Minibinder variants against a Domibacillus IDEAL domain-containing protein

The target was an IDEAL domain-containing protein from Domibacillus, or possibly one domain of it. Its binding site consisted of strands rich in aromatic residues, a helix and adjoining loops.

Target sequence: MIEYKNLSLHLSKDQLKSIVHDLAQQHYLIFWGFDRGTMILNIYHAAANNQFAFVRHRSTMELIYAKIVDDDVLIRLNRTIQFTDQAVQHEKKKTALSKEVRYKELDYYLSELHDYMKQGDMEKIAETKAILASLTTDAS

Starting minibinder, 94 residues: SYEFIAIFALYNGFYPESDDDLTEEGAIDLARRKPELYVDGVRQLLELADHPGFSPAMLETLAEIGRVVADDSLSPAEQVDRIFDILEAYRRRQ

All structures and binding effects described here came from computation rather than experiment. Each trial was built on and compared with the current lead, initially the starting design. Target residues are labelled as such; all other residues, and all mutations, belong to the binder.

Trial 1. A9F+L22F+T23S altered A9, which paired backbones with target W32; L22, which lay against target K13, W32 and M39; and T23, which rested on target R56. The variant was predicted to bind worse and was dropped. It could not be placed reliably on the target, leaving no contacts to explain the loss.

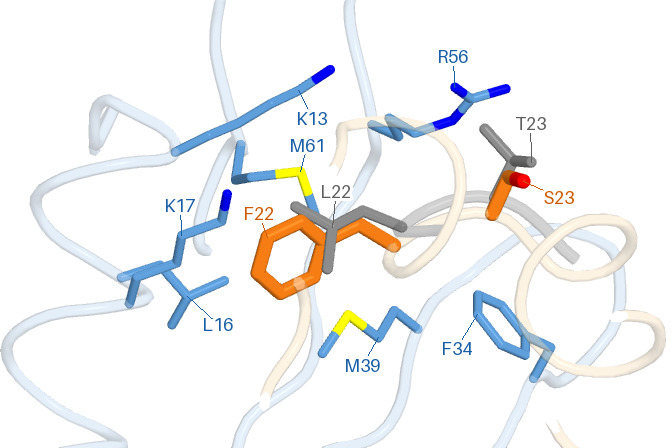
L22F and T23S near target K13, M39, R56 and M61, with old side chains in gray, new ones in orange and target residues in blue. These views use one predicted model apiece and draw its polar contacts as dashes; the text goes by what most predictions agree on, which may be fewer bonds.

Trial 2. L22W+T23M+P52H enlarged the same loop residues, L22 and T23, and replaced P52, which met target Y44 from the binder's second helix. These mutations were predicted to destabilize the complex greatly. No dependable binding mode emerged. Tryptophan may have been too bulky at position 22, but its effect was not isolated.

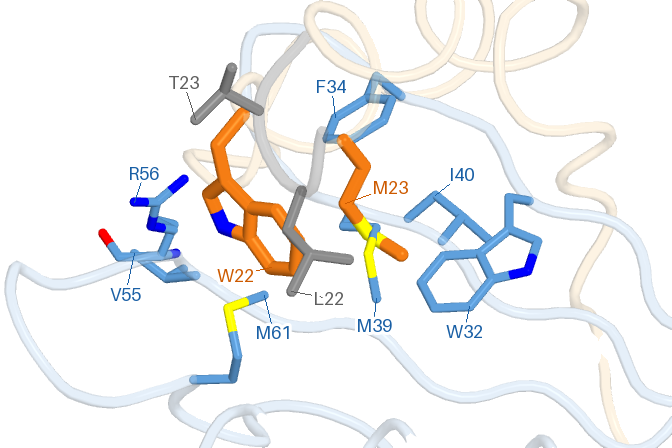
L22W and T23M overlaid on the earlier pose, with target W32, F34, M39 and R56.

Trial 3. F8I+L10S+P52F changed strand residue F8, which grazed target W32; loop residue L10, which only brushed target I30, F31 and W32; and P52, on target Y44. Predicted to bind better, this design became the current lead. F52 lay against target F31, N42, Y44 and N49, while I8 and S10 formed backbone hydrogen bonds with target W32 and I30, respectively. Both fuller coverage of the aromatic patch and pairing along the target strand plausibly helped.

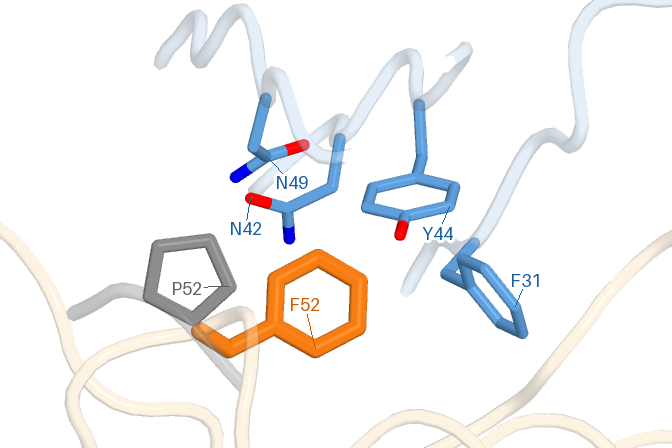
P52F with target F31, N42, Y44 and N49.

Trial 4. A9G+D21P replaced A9, now resting on target F31, and loop residue D21, in marginal contact with target W32 and F34. The pair was predicted to destabilize the complex. G9 kept little contact, and although P21 engaged target W32, F14 lost its hydrogen bond to that residue and P16 its packing. Glycine may also have loosened the binder's strand.

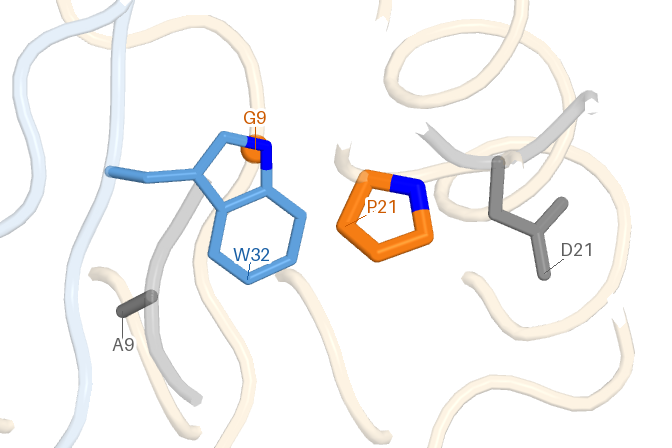
D21P and A9G with target W32, the old binder overlaid on the new pose.

Trial 5. I5V+L22Y+E24K changed I5, which skimmed target F34; L22, against target K13, M39 and M61; and first-helix residue E24, which touched target F34 and hydrogen-bonded to the backbone of target G37. The result was predicted to bind far worse, and its placement was uncertain. Reversing the charge at position 24 was one possible cause.

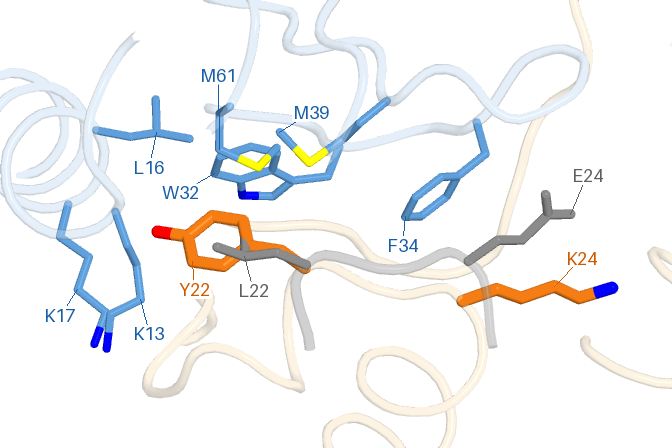
L22Y and E24K with target K13, W32, F34 and M39.

Trial 6. F14W+Q44Y replaced loop residue F14, which held target W32 through packing and a backbone hydrogen bond, and second-helix residue Q44, on target F31. Predicted binding was essentially unchanged, so the current lead stayed. Binder Y44 still met target F31, whereas W14 only grazed target I30 and W32. A new backbone hydrogen bond from D21 to target W32 may have offset the losses.

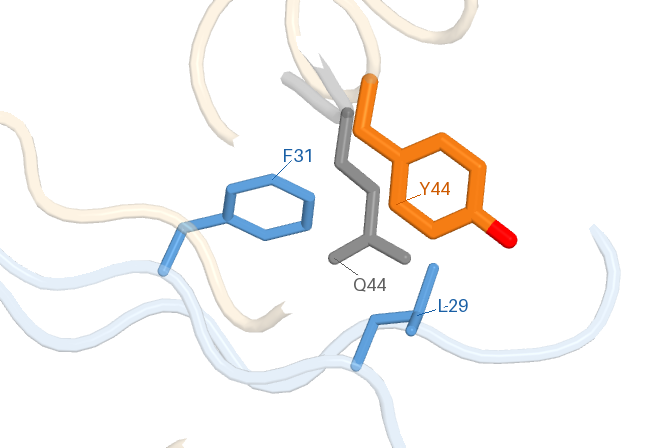
Q44Y with target L29 and F31.

Trial 7. In D19W+E24Y+R91F, loop residue D19 had touched target K13, formed a salt bridge with target K17 and hydrogen-bonded to target R56. E24 had engaged target F34 and G37, and fourth-helix residue R91 had scarcely reached target F34 and R36. The variant was predicted to bind worse. W19 spread onto target S59, T60 and M61, Y24 stayed on target F34, and F91 made no lasting contact. The added packing apparently did not repay the lost salt bridge and the lost hydrogen bond to target G37.

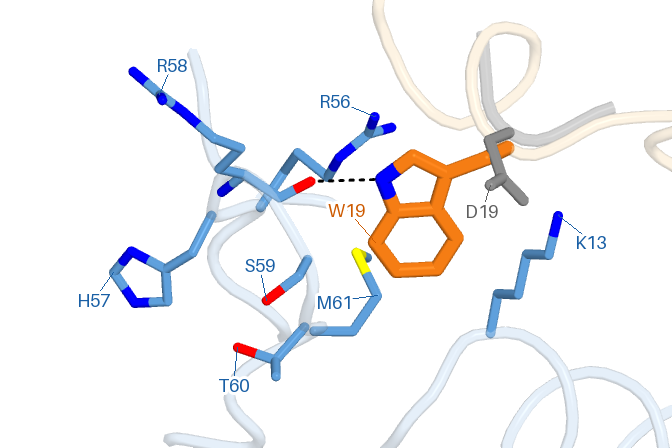
D19W with target K13 and R56 through M61.

Trial 8. S10D+L22V+G41E changed S10, backbone-paired with target I30; L22, on target K13, M39 and M61; and second-helix residue G41, at the edge of target F31. Together they were predicted to destabilize the complex severely. With no trustworthy pose, the cause remained open between the shorter side chain at position 22 and the added negative charges.

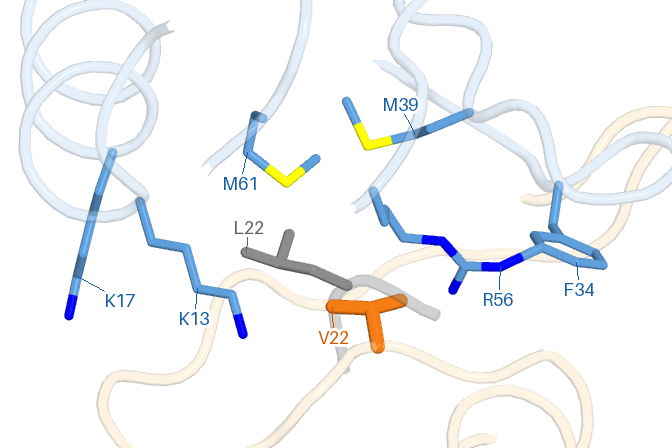
L22V with target K13, K17, M39 and M61.

Trial 9. P16L+E24Y+R91P replaced loop residue P16, seated on target W32; E24, at target F34 and G37; and R91, just touching target F34 and R36. This variant was predicted to bind much worse. L16 met target K17 and V20 instead, Y24 lacked the hydrogen bond to target G37, and P91 had no stable contact. The loop probably rearranged, and proline may have disturbed the fourth helix.

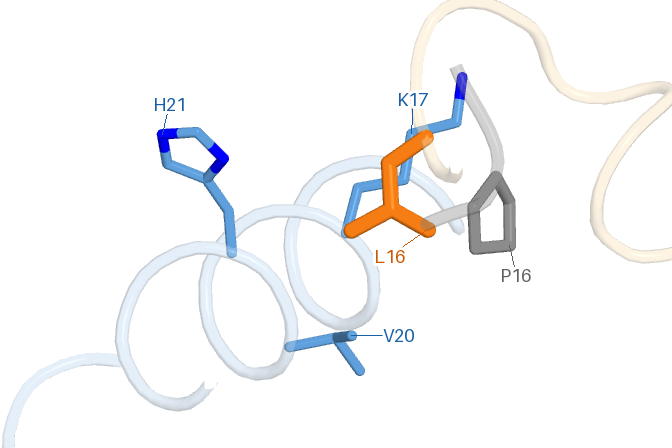
P16L with target K17, V20 and H21, the old binder overlaid on the new pose.

Trial 10. L22Y+L48V changed L22, on target K13, M39 and M61, and second-helix residue L48, on target F31 and Y44. The mutations were predicted to stabilize the complex, and both entered the current lead. Y22 kept leucine's partners and added target L16 and K17, while V48 retained the aromatic contacts. Tyrosine's reach may have helped, although valine could have contributed instead. In hindsight, tyrosine alone was unlikely to explain trial 5.

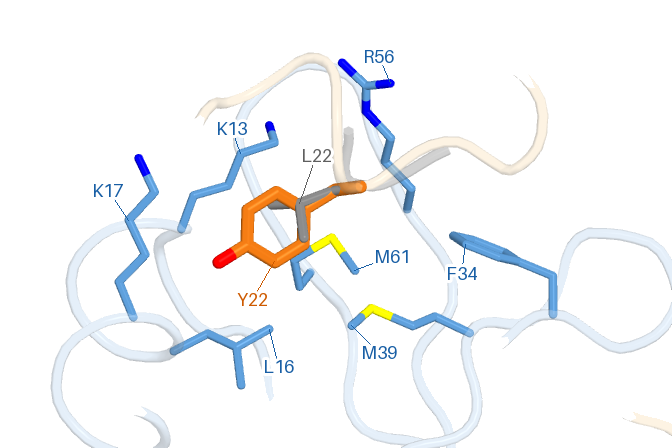
L22Y with target K13, L16, K17, M39 and M61.

Trial 11. Y22E+E24G removed the ring lying among target K13, L16, K17, M39 and M61, along with the E24 side chain on target F34. The design was predicted to bind far worse. E22 merely brushed target R56, and G24 hardly reached target F34. A carboxylate probably suited the largely nonpolar pocket poorly, and glycine may have weakened the first helix.

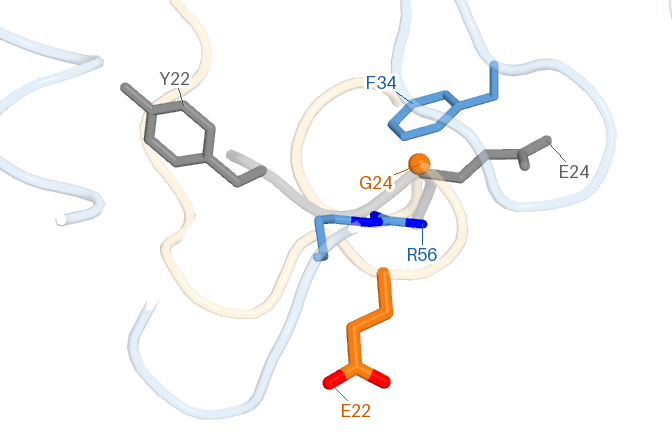
Y22E and E24G with target F34 and R56, the old binder overlaid on the new pose.

Trial 12. Y2L+F4D+Y11G replaced three loop aromatics: Y2 on target T38, I40, A53 and Y65, F4 on target D35, and Y11 on target L29. The set was predicted to destabilize the complex. L2 reached only target I40 and Q51, D4 sat near the like-charged target D35, and G11 lost steady contact. Reduced packing and charge repulsion were both likely costs.

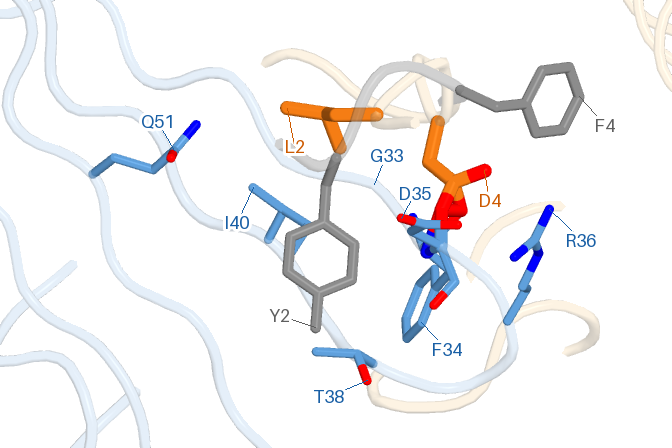
Y2L and F4D with target D35, T38, I40 and Q51, the old binder overlaid on the new pose.

Trial 13. D19N+F52W neutralized D19, then resting on target K13, and enlarged F52, which covered target F31, N42, Y44 and N49. The variant was predicted to bind worse. Both new residues kept the same partners, so their contacts did not explain the result. Elsewhere, S10 let go of target I30, and Y11 of target L29.

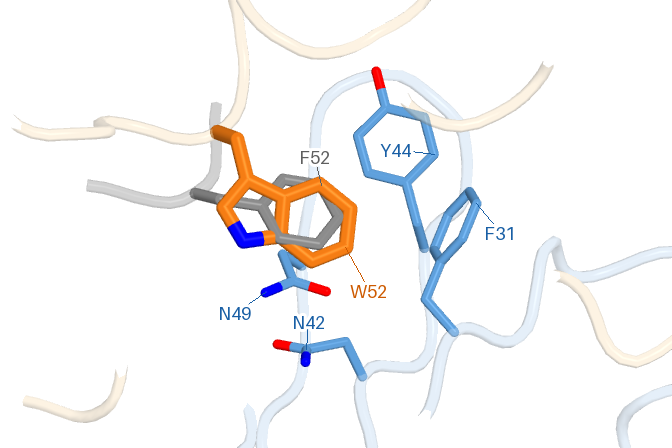
F52W with target F31, N42, Y44 and N49.

Trial 14. P16F+V48E altered P16, on target W32, and V48, on target F31 and Y44. The pair was predicted to destabilize the complex strongly. F16 reached target V20, W32 and M39, while Y22 lost target M39. E48 hydrogen-bonded to target Y44 but left target F31. Crowding in the loop and a charge on the aromatic patch could each have been responsible.

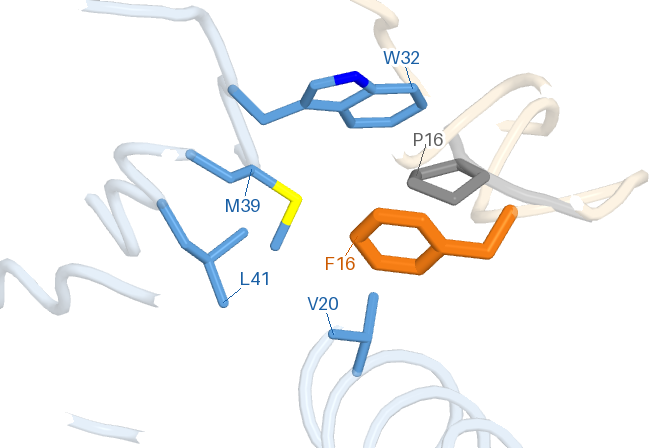
P16F with target V20, W32, M39 and L41.

Trial 15. F14L+Y15L+Y22L put leucine in place of F14 on target W32, Y15 on target V20, and Y22 among target K13, L16, K17, M39 and M61. This design was predicted to bind better and became the current lead. L14 kept the backbone hydrogen bond to target W32, L15 met target V20, H21 and I30, and L22 held the pocket apart from target K17. N12 gained hydrogen bonds to the backbones of target A24 and Y28, suggesting that smaller side chains let the loop settle more closely.

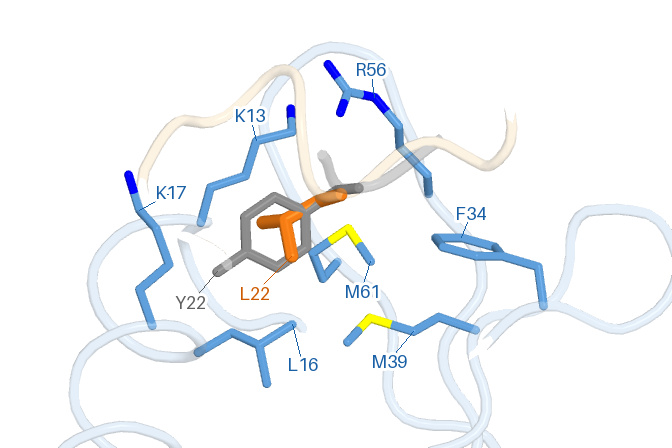
Y22L with target K13, L16, K17, M39 and M61.

Trial 16. F4I+L22S+H51Y changed F4, now on target F31 and I40; L22, on target K13, L16, M39 and M61; and second-helix residue H51, on target Y44 and A47. The variant was predicted to bind much worse. I4 shifted to target N42, Y51 kept histidine's partners, and S22 made only glancing contacts. Vacating the pocket probably hurt, as may the accompanying loss of the salt bridge between D19 and target K17.

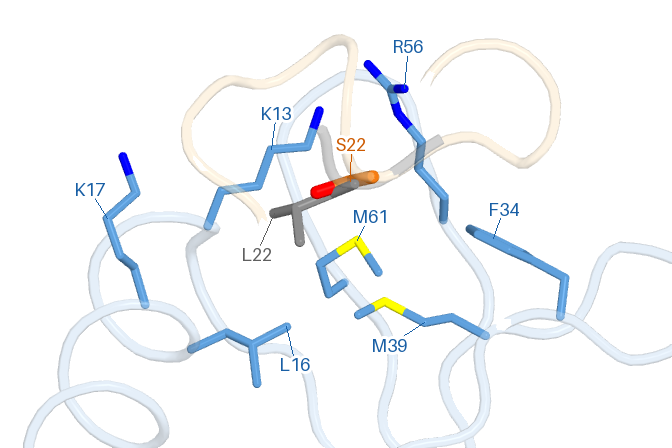
L22S with target K13, L16, M39 and M61.

The best design overall came from trial 15 and was predicted to bind far better than the start. It carried F8I+L10S+F14L+Y15L+L48V+P52F, with position 22 back at leucine.

Final sequence: SYEFIAIIASYNGLLPESDDDLTEEGAIDLARRKPELYVDGVRQLLEVADHFGFSPAMLETLAEIGRVVADDSLSPAEQVDRIFDILEAYRRRQ

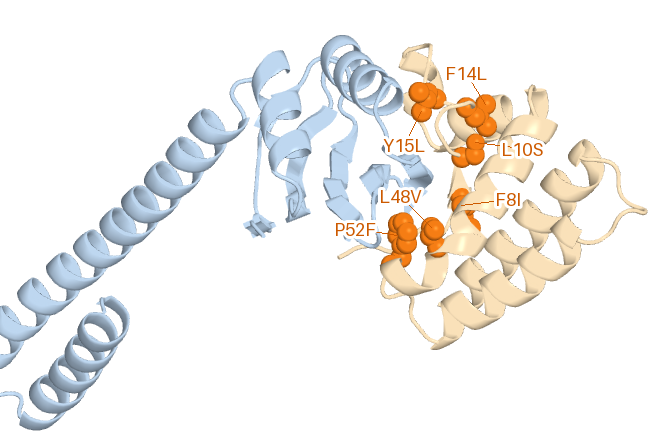
The final complex, with the target in pale blue, the binder in pale orange and side chains that differ from the start as orange spheres.

The predictions favored nonpolar cover for target F31 and Y44, with phenylalanine at binder position 52 and a compact aliphatic residue at 48. They also favored leucine or tyrosine at 22, beside target K13, L16, M39 and M61. In the best model, A6, A9 and Y11 paired backbones with target F34, W32 and I30, while a loop carrying L14, L15 and P16 spanned the target helix and target W32. Aromatics at 2, 4 and 11 and acidic residues at 19 and 24 completed the preferred interface.

Because mutations always came in groups, these individual preferences remained inferences. On that footing, the predictions argued against small, charged or very bulky residues at 22, acidic residues at 4 or 48, larger replacements for P16, and glycine where a side chain had rested on the target.